The target was a RidA family protein from Alphaproteobacteria: MPDDLIRRFNPPTVAPPVARYSHGTVHALGPGVKRLVCAGQVGIAPDGRIAEGLAAQVEQAWDNLLAVLAAENLGPEHIVKLTAFVADPSPDAVNVVREVRTRKLGQHAPSSTYLVVAGLASPALKFEVEAEAVGPA

The starting design was a 70-residue helical minibinder: QHNFKTKEDIVEYLKEMEKKMPDLEGLKDYFKVALEIAEGSAEDGDAEELIEVLKQLIEMVERKIAEQNQ

Backbone model:
């Protein structure tokens, strides 16, 4: 049976999902190559604290995303697609998001989508980021 | 596997949050955000157990905050 076609995980370095989803799913692309698909990460610290303000939430969400990658021995250089959702319509929001992204990605430039949205799952949440990554199995 | 937790594991994590976050206002904020996430996903009965647990935890934290402020 193909029970290991899709492997699911929730690393202890990220606060657990409080709904029926996984932080990460992994499947094979070919011999020695895997894809990791990451659920959207928000500005909640591993101890459950909600980061205060857009900049802190962006930072924490990125750290959570990178923790999901790290659980699979992947880094930011393995990201192939990045999607960011910002529930803050101010013109300065894009600069905050860009500044943090640049620090977290370094020279890597994945396919990227940036959206300003009316809201996220909670009004306390201002930023969410999801990714797909490819790397060695 | 340990990384693929059951609903019981999530409930256990939520109950242990007091040890990780002794700030009662921060704990209340987390539980309220978690409740909002869970309610947005409540298509089946699976989320309803977590919703009930979160409501009870919020009430407990609010009671402790009220007692602390006396």

The site lay on three target loops: a proline-rich stretch from Pro11 to Arg20, a partly charged one from Ile44 to Ile50, and a short one from Ala121 to Leu125. The binder met them mainly with its first two helices and the loop between them. Structures and outcomes alike were computed, and no binding was measured.

The first variant was E36D+I37V. Binder Glu36 had hydrogen-bonded to target Ser122, and Ile37 had rested against target Val18. The predicted effect on binding was a large improvement, and this became the running best. Asp36 kept the hydrogen bond, while Val37 only grazed the target. The binder shifted, bringing its Met21 onto target Pro16 and Asp47 and giving up contacts made by its Asn3 and Tyr13. The shorter side chains may have let it settle differently, though neither could be credited alone.

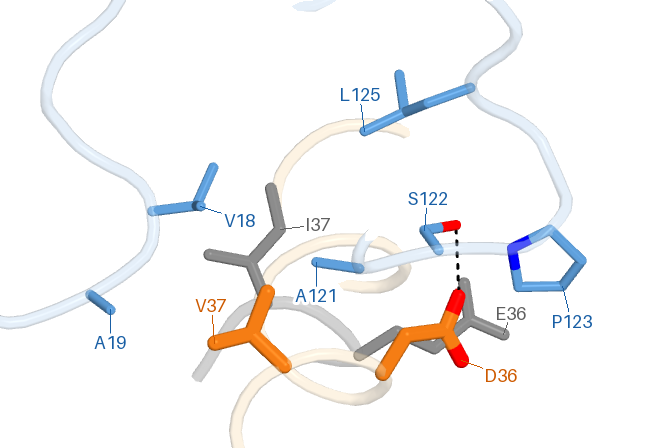
E36D+I37V near target Val18, Ala121 and Ser122, with old side chains gray, new ones orange and target residues blue. Throughout, dashed lines are the polar contacts of just the one model drawn; only those that persist from model to model count as bonds in the text.

Next came M21E+D23E, in the connecting loop. Met21 had lain against target Pro16 and Asp47, and Asp23 had formed a salt bridge with target Arg49. Under this variant, the modelled interaction was strongly disfavoured. Neither glutamate held a steady contact, and the binder shifted. Exchanging a nonpolar side chain for an acid beside target Asp47 probably hurt, as may the loss of the salt bridge.

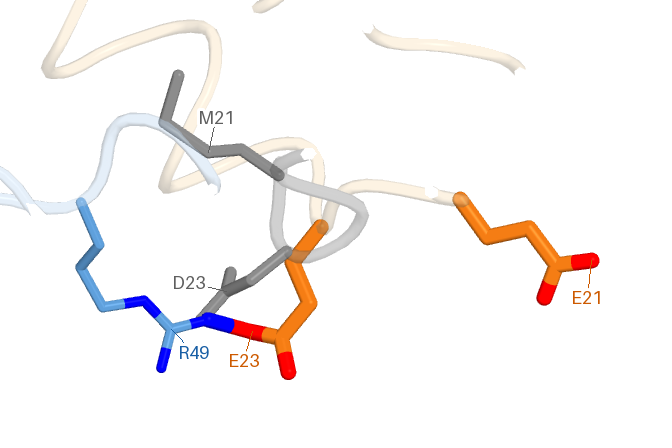
M21E+D23E near target Arg49, with the old binder laid onto the new pose.

D23S+S41N replaced the same Asp23, which sat close to the like charge of target Asp47, along with Ser41, which had no steady partner. The pair left predicted affinity about the same, and the running best stood. Ser23 hydrogen-bonded to target Arg49 and touched Asp47, while Asn41 stayed clear. Losing a repulsion may have offset losing the salt bridge.

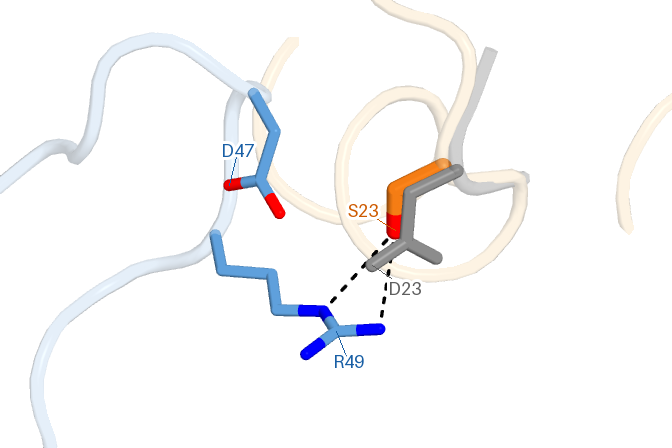
D23S with target Asp47 and Arg49.

E25T+V37R changed two positions in the second helix. Glu25 had leaned on target Arg49, and Val37 had brushed target Val18, Ala19 and Ala121. Introducing the pair lowered predicted affinity. Thr25 still touched Arg49, and Arg37 reached target Ala19, Tyr21 and Ala121. The added contact brought no net gain, perhaps because it put a charge on a mostly nonpolar patch, or because Arg49 lost an acidic neighbour.

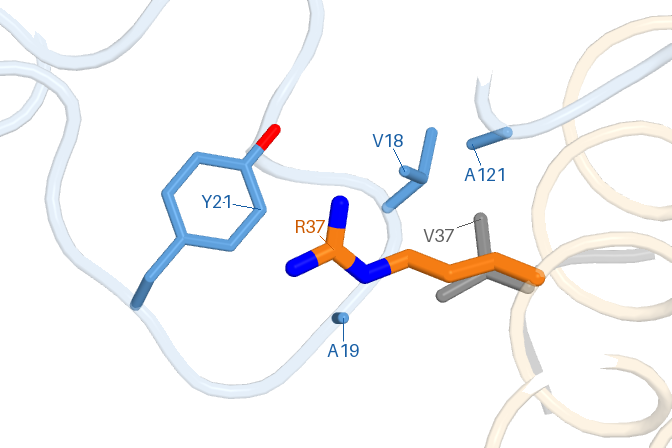
V37R with target Val18, Ala19, Tyr21 and Ala121.

A34F+V37M enlarged Ala34, which sat on target Val18, and the lightly engaged Val37. With these in place, the computed complex was much weaker. Both new side chains met Val18, and Met37 also met target Ala121, but binder Tyr30 lost its contact with target Pro17. Extra bulk around Val18 may have disturbed the seating of the helix.

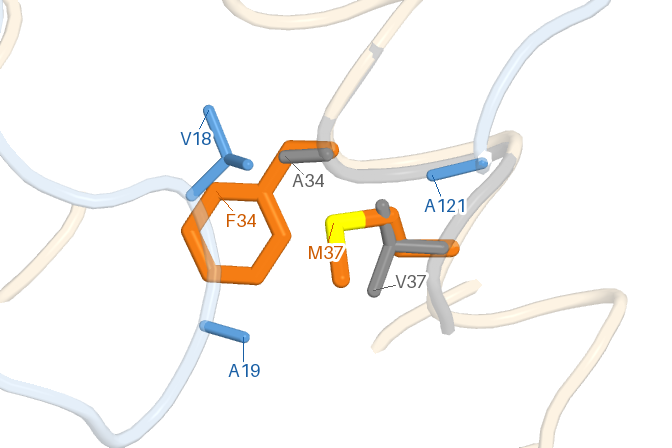
A34F+V37M with target Val18, Ala19 and Ala121.

K20R+A34R followed. Lys20, in the first helix, had only skimmed target Pro16 and Pro46, and Ala34 had touched target Val18. The predicted effect on binding was an improvement, and the variant became the running best. Arg20 lay against Pro16 and hydrogen-bonded to the backbone of target Val14, while Arg34 kept the Val18 contact. Binder Met21 also gained target Ala15 and Gly48. Arginine offers a flat face to a proline ring and donors to a backbone carbonyl, a plausible explanation, although the two replacements were not separated.

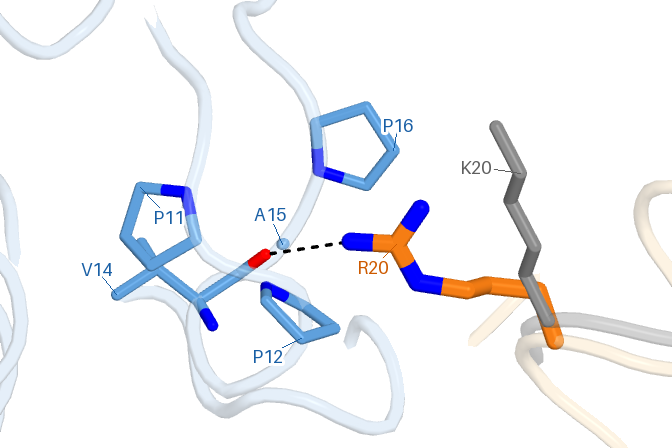
K20R with target Pro12, Val14, Ala15 and Pro16.

In G26H+Y30S, the old Gly26 had lain just within reach of target Asp47, Gly48 and Arg49. Tyr30 had covered target Pro16 and Val18 and hydrogen-bonded to the backbone of Pro17. Under this variant, the predicted interaction was heavily disfavoured. The binder could not be placed with confidence, so there were no new contacts to read. Serine could hardly fill the space of a tyrosine ring, and histidine may have crowded the target loop.

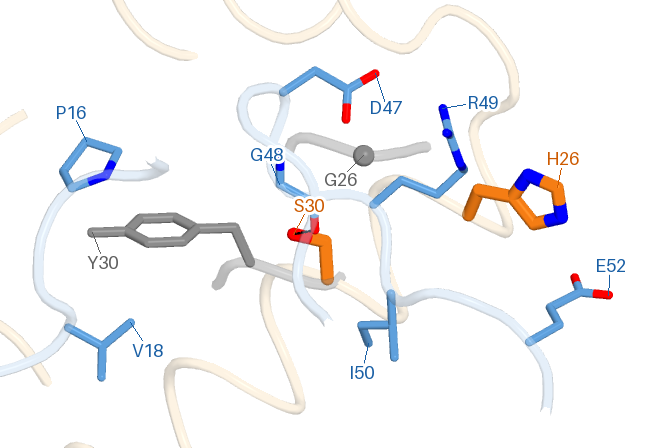
G26H+Y30S with target Pro16, Val18 and Asp47 to Ile50.

R20I+Y30S replaced both binder residues that hydrogen-bonded to the proline-rich loop, Arg20 at target Val14 and Tyr30 at target Pro17. The combination severely compromised predicted affinity. Again no reliable arrangement emerged. Isoleucine has no side-chain donor and serine has little reach, so both holds on that backbone were probably lost.

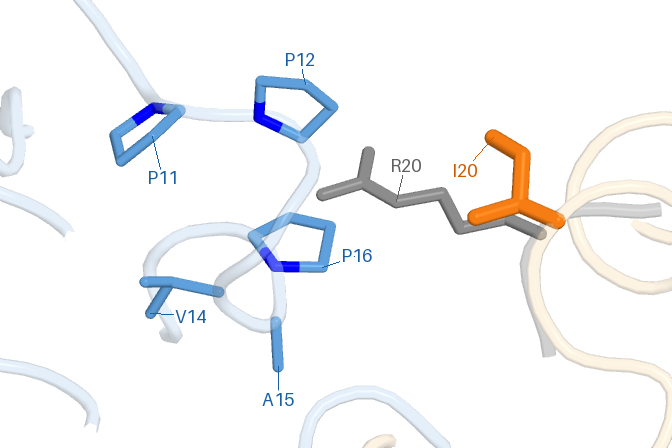
R20I near target Val14 and Pro16, with the variant laid onto the earlier design's pose.

D29L+V37F made two positions more hydrophobic. Asp29 had touched target Arg49 and Ile50 and hydrogen-bonded to the Ile50 backbone, while Val37 had only a marginal contact. Introducing the pair lowered predicted affinity sharply. Leu29 kept only the packing on Ile50. Phe37 spread over target Val18, Ala19, Ala121 and Leu125, yet binder Arg20 lost its bond to target Val14. The added nonpolar contact apparently could not pay for two lost backbone hydrogen bonds.

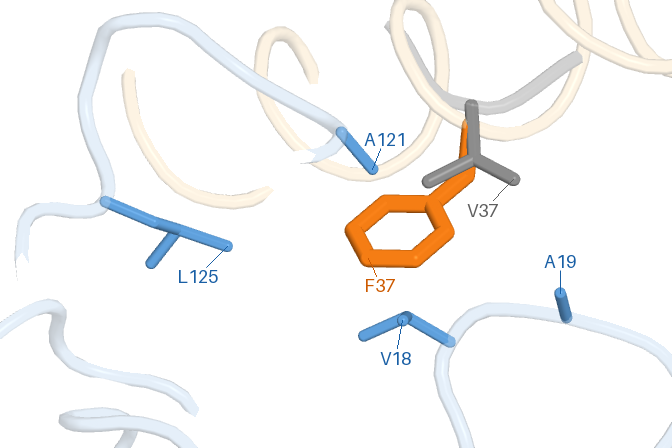
V37F with target Val18, Ala19, Ala121 and Leu125.

M21K+V37Y changed Met21, which spanned two target loops at Ala15, Pro16, Asp47 and Gly48, and Val37 at the edge of target Val18. With these introduced, the modelled complex was weaker. Lys21 found no steady partner, despite the acidic Asp47 that methionine had touched. Tyr37 lay on target Val18, Ala19 and Ala121, and binder Glu16 and Met17 picked up Pro16. As with glutamate earlier, a charged side chain seemed a poor substitute at position 21.

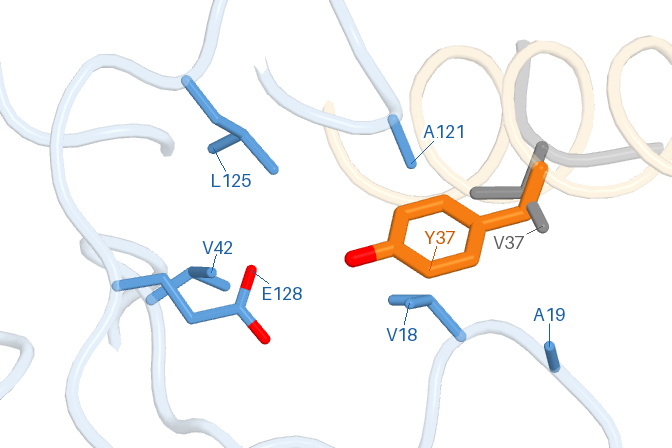
V37Y with target Val18, Ala19, Ala121 and Leu125.

R20I+V33Q replaced Arg20, the partner of target Val14 and Pro16, and Val33, which nestled among target Val18, Ile44 and Ile50. The predicted effect on binding was a large reduction. No trustworthy complex was obtained. A polar amide would be expected to suit that hydrophobic cluster poorly, but the loss of Arg20 could also have been responsible.

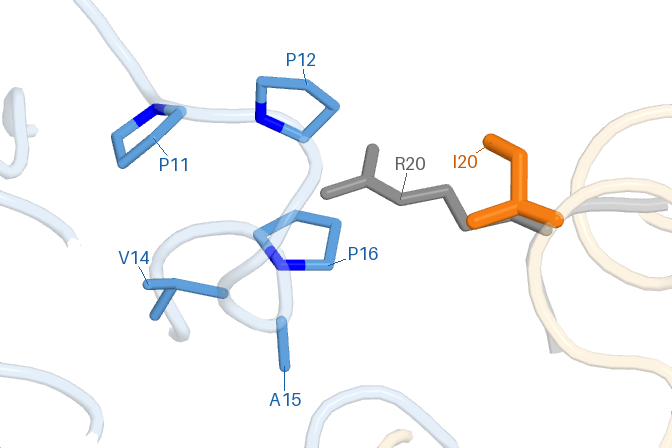
R20I beside target Val14, Ala15 and Pro16, with the variant laid onto the earlier design's pose.

R20Y+E25I again changed Arg20, with its bond to target Val14, this time together with Glu25 beside target Arg49. Under this variant, the computed interaction was disfavoured. Tyr20 merely brushed target Pro46, and Ile25 still touched Arg49. The aromatic ring reproduced neither of arginine's contacts, which may account for part of the loss.

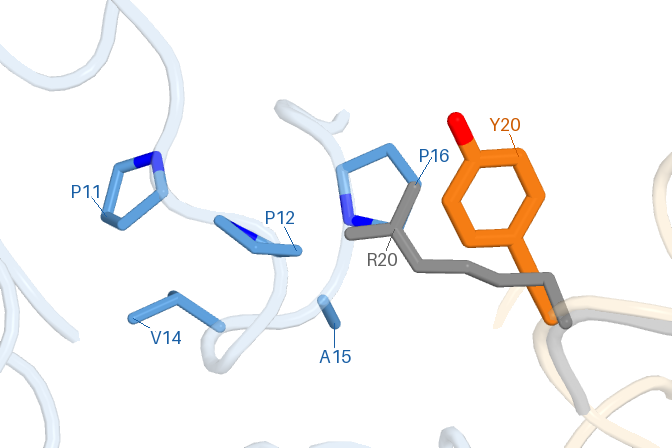
R20Y with target Pro12, Val14, Ala15 and Pro16.

Q1E+M21V altered the binder's terminal Gln1, which grazed target Arg20, and the loop-spanning Met21. The pair compromised predicted affinity. Glu1 remained peripheral, and binder Arg20 gained target Pro12. Val21 kept target Pro16 and Asp47 but missed Ala15 and Gly48, suggesting that methionine's length mattered as well as its nonpolar character.

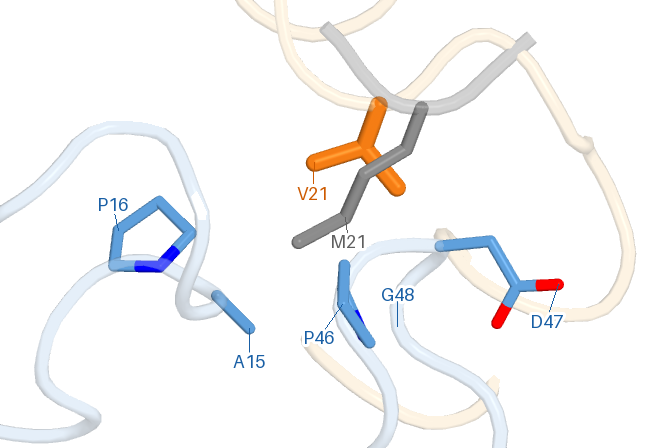
M21V with target Ala15, Pro16, Asp47 and Gly48.

R20N+Y30A shortened the two binder side chains that shared target Pro16 and bonded to the backbone around it. Introducing them lowered predicted affinity greatly. The binder adopted a different pose, with Asn20 just reaching target Arg49 and Ala30 on target Ile50. Both positions had left the proline-rich loop, consistent with the original pair helping to orient the binder.

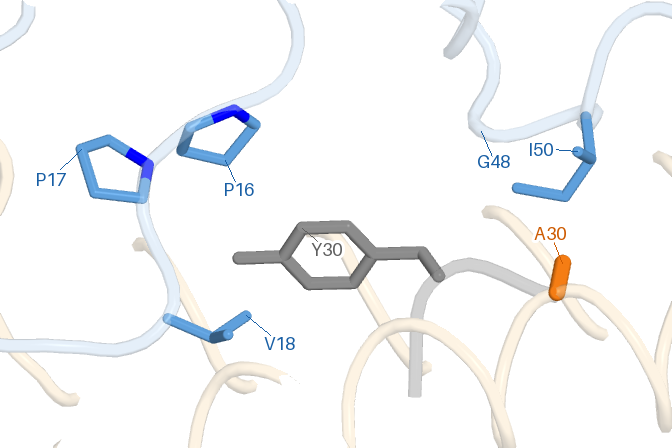
Y30A with target Pro16, Pro17, Val18 and Ile50.

Q1E+R34N combined the terminal replacement, near target Arg20, with a change to Arg34, which rested on target Val18. With these in place, the predicted complex was much weaker. Glu1 had no steady contact, and Asn34 still touched Val18. Elsewhere, binder Asp29 lost target Arg49 and its bond to Ile50, and Tyr30 traded target Pro16 for Gly48. Alanine had served at position 34, so shortness alone was an unlikely cause. Asparagine's low helix propensity may have contributed.

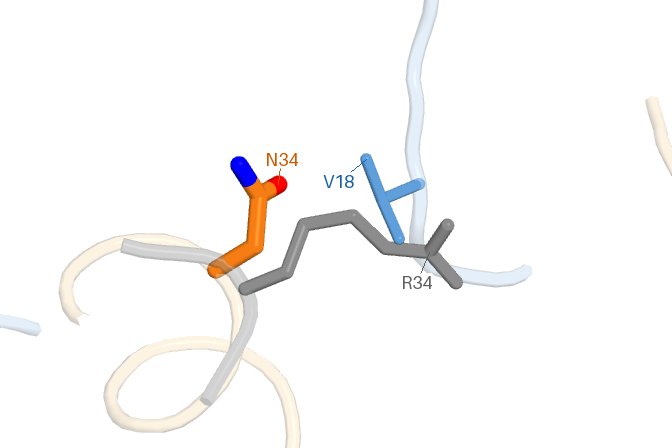
R34N with target Val18.

L27N+D36L replaced Leu27, which scarcely reached target Asp47, and Asp36, the hydrogen-bond partner of target Ser122. The predicted effect on binding was a steep reduction. The binder's position was too uncertain to show new contacts. Leucine's side chain cannot hydrogen-bond to serine, and asparagine at 27 may have unsettled the binder's own fold.

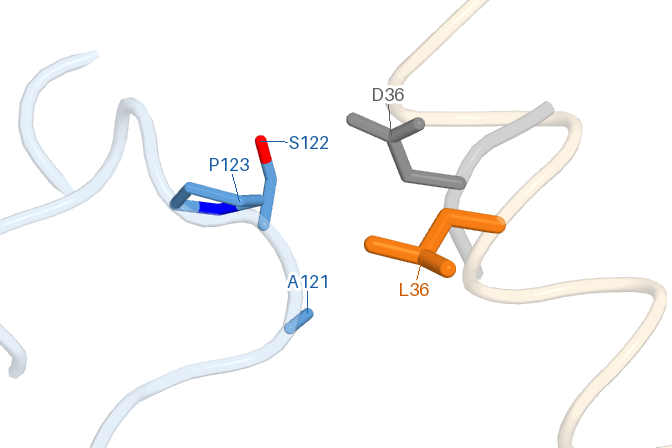
D36L with target Ala121, Ser122 and Pro123.

The best design overall carried E36D+I37V and K20R+A34R. It had a confidently modelled interface and was predicted to bind far better than the start: QHNFKTKEDIVEYLKEMEKRMPDLEGLKDYFKVRLDVAEGSAEDGDAEELIEVLKQLIEMVERKIAEQNQ

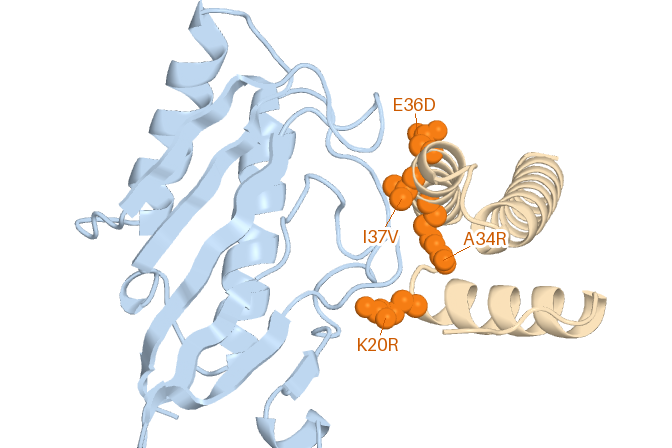
The final complex, with the target pale blue, the binder pale orange and side chains that differ from the start as orange spheres.

The predictions favoured a binder that combined nonpolar packing with hydrogen bonds to the target's loop backbones. On the proline-rich loop, that meant arginine at binder position 20 and tyrosine at 30, both lying on target Pro16 and bonding to the backbone nearby. A long nonpolar methionine at 21 bridged to target Asp47 and Gly48. Valine at 33 suited target Val18, Ile44 and Ile50, and arginine at 34 lay along Val18. Aspartates at 29 and 36 bonded to the target's Ile50 backbone and Ser122. Beside target Arg49, the predictions favoured keeping glutamate at 25 and accepted aspartate or serine at 23.

They disfavoured a charge at 21, a small residue at 30, a polar one at 33, and leucine in place of the aspartate at 29 or 36. Every variant with a side chain larger than valine at 37 fared worse, despite touching more of the target. Because the replacements came in pairs, these preferences remained inferences about each position.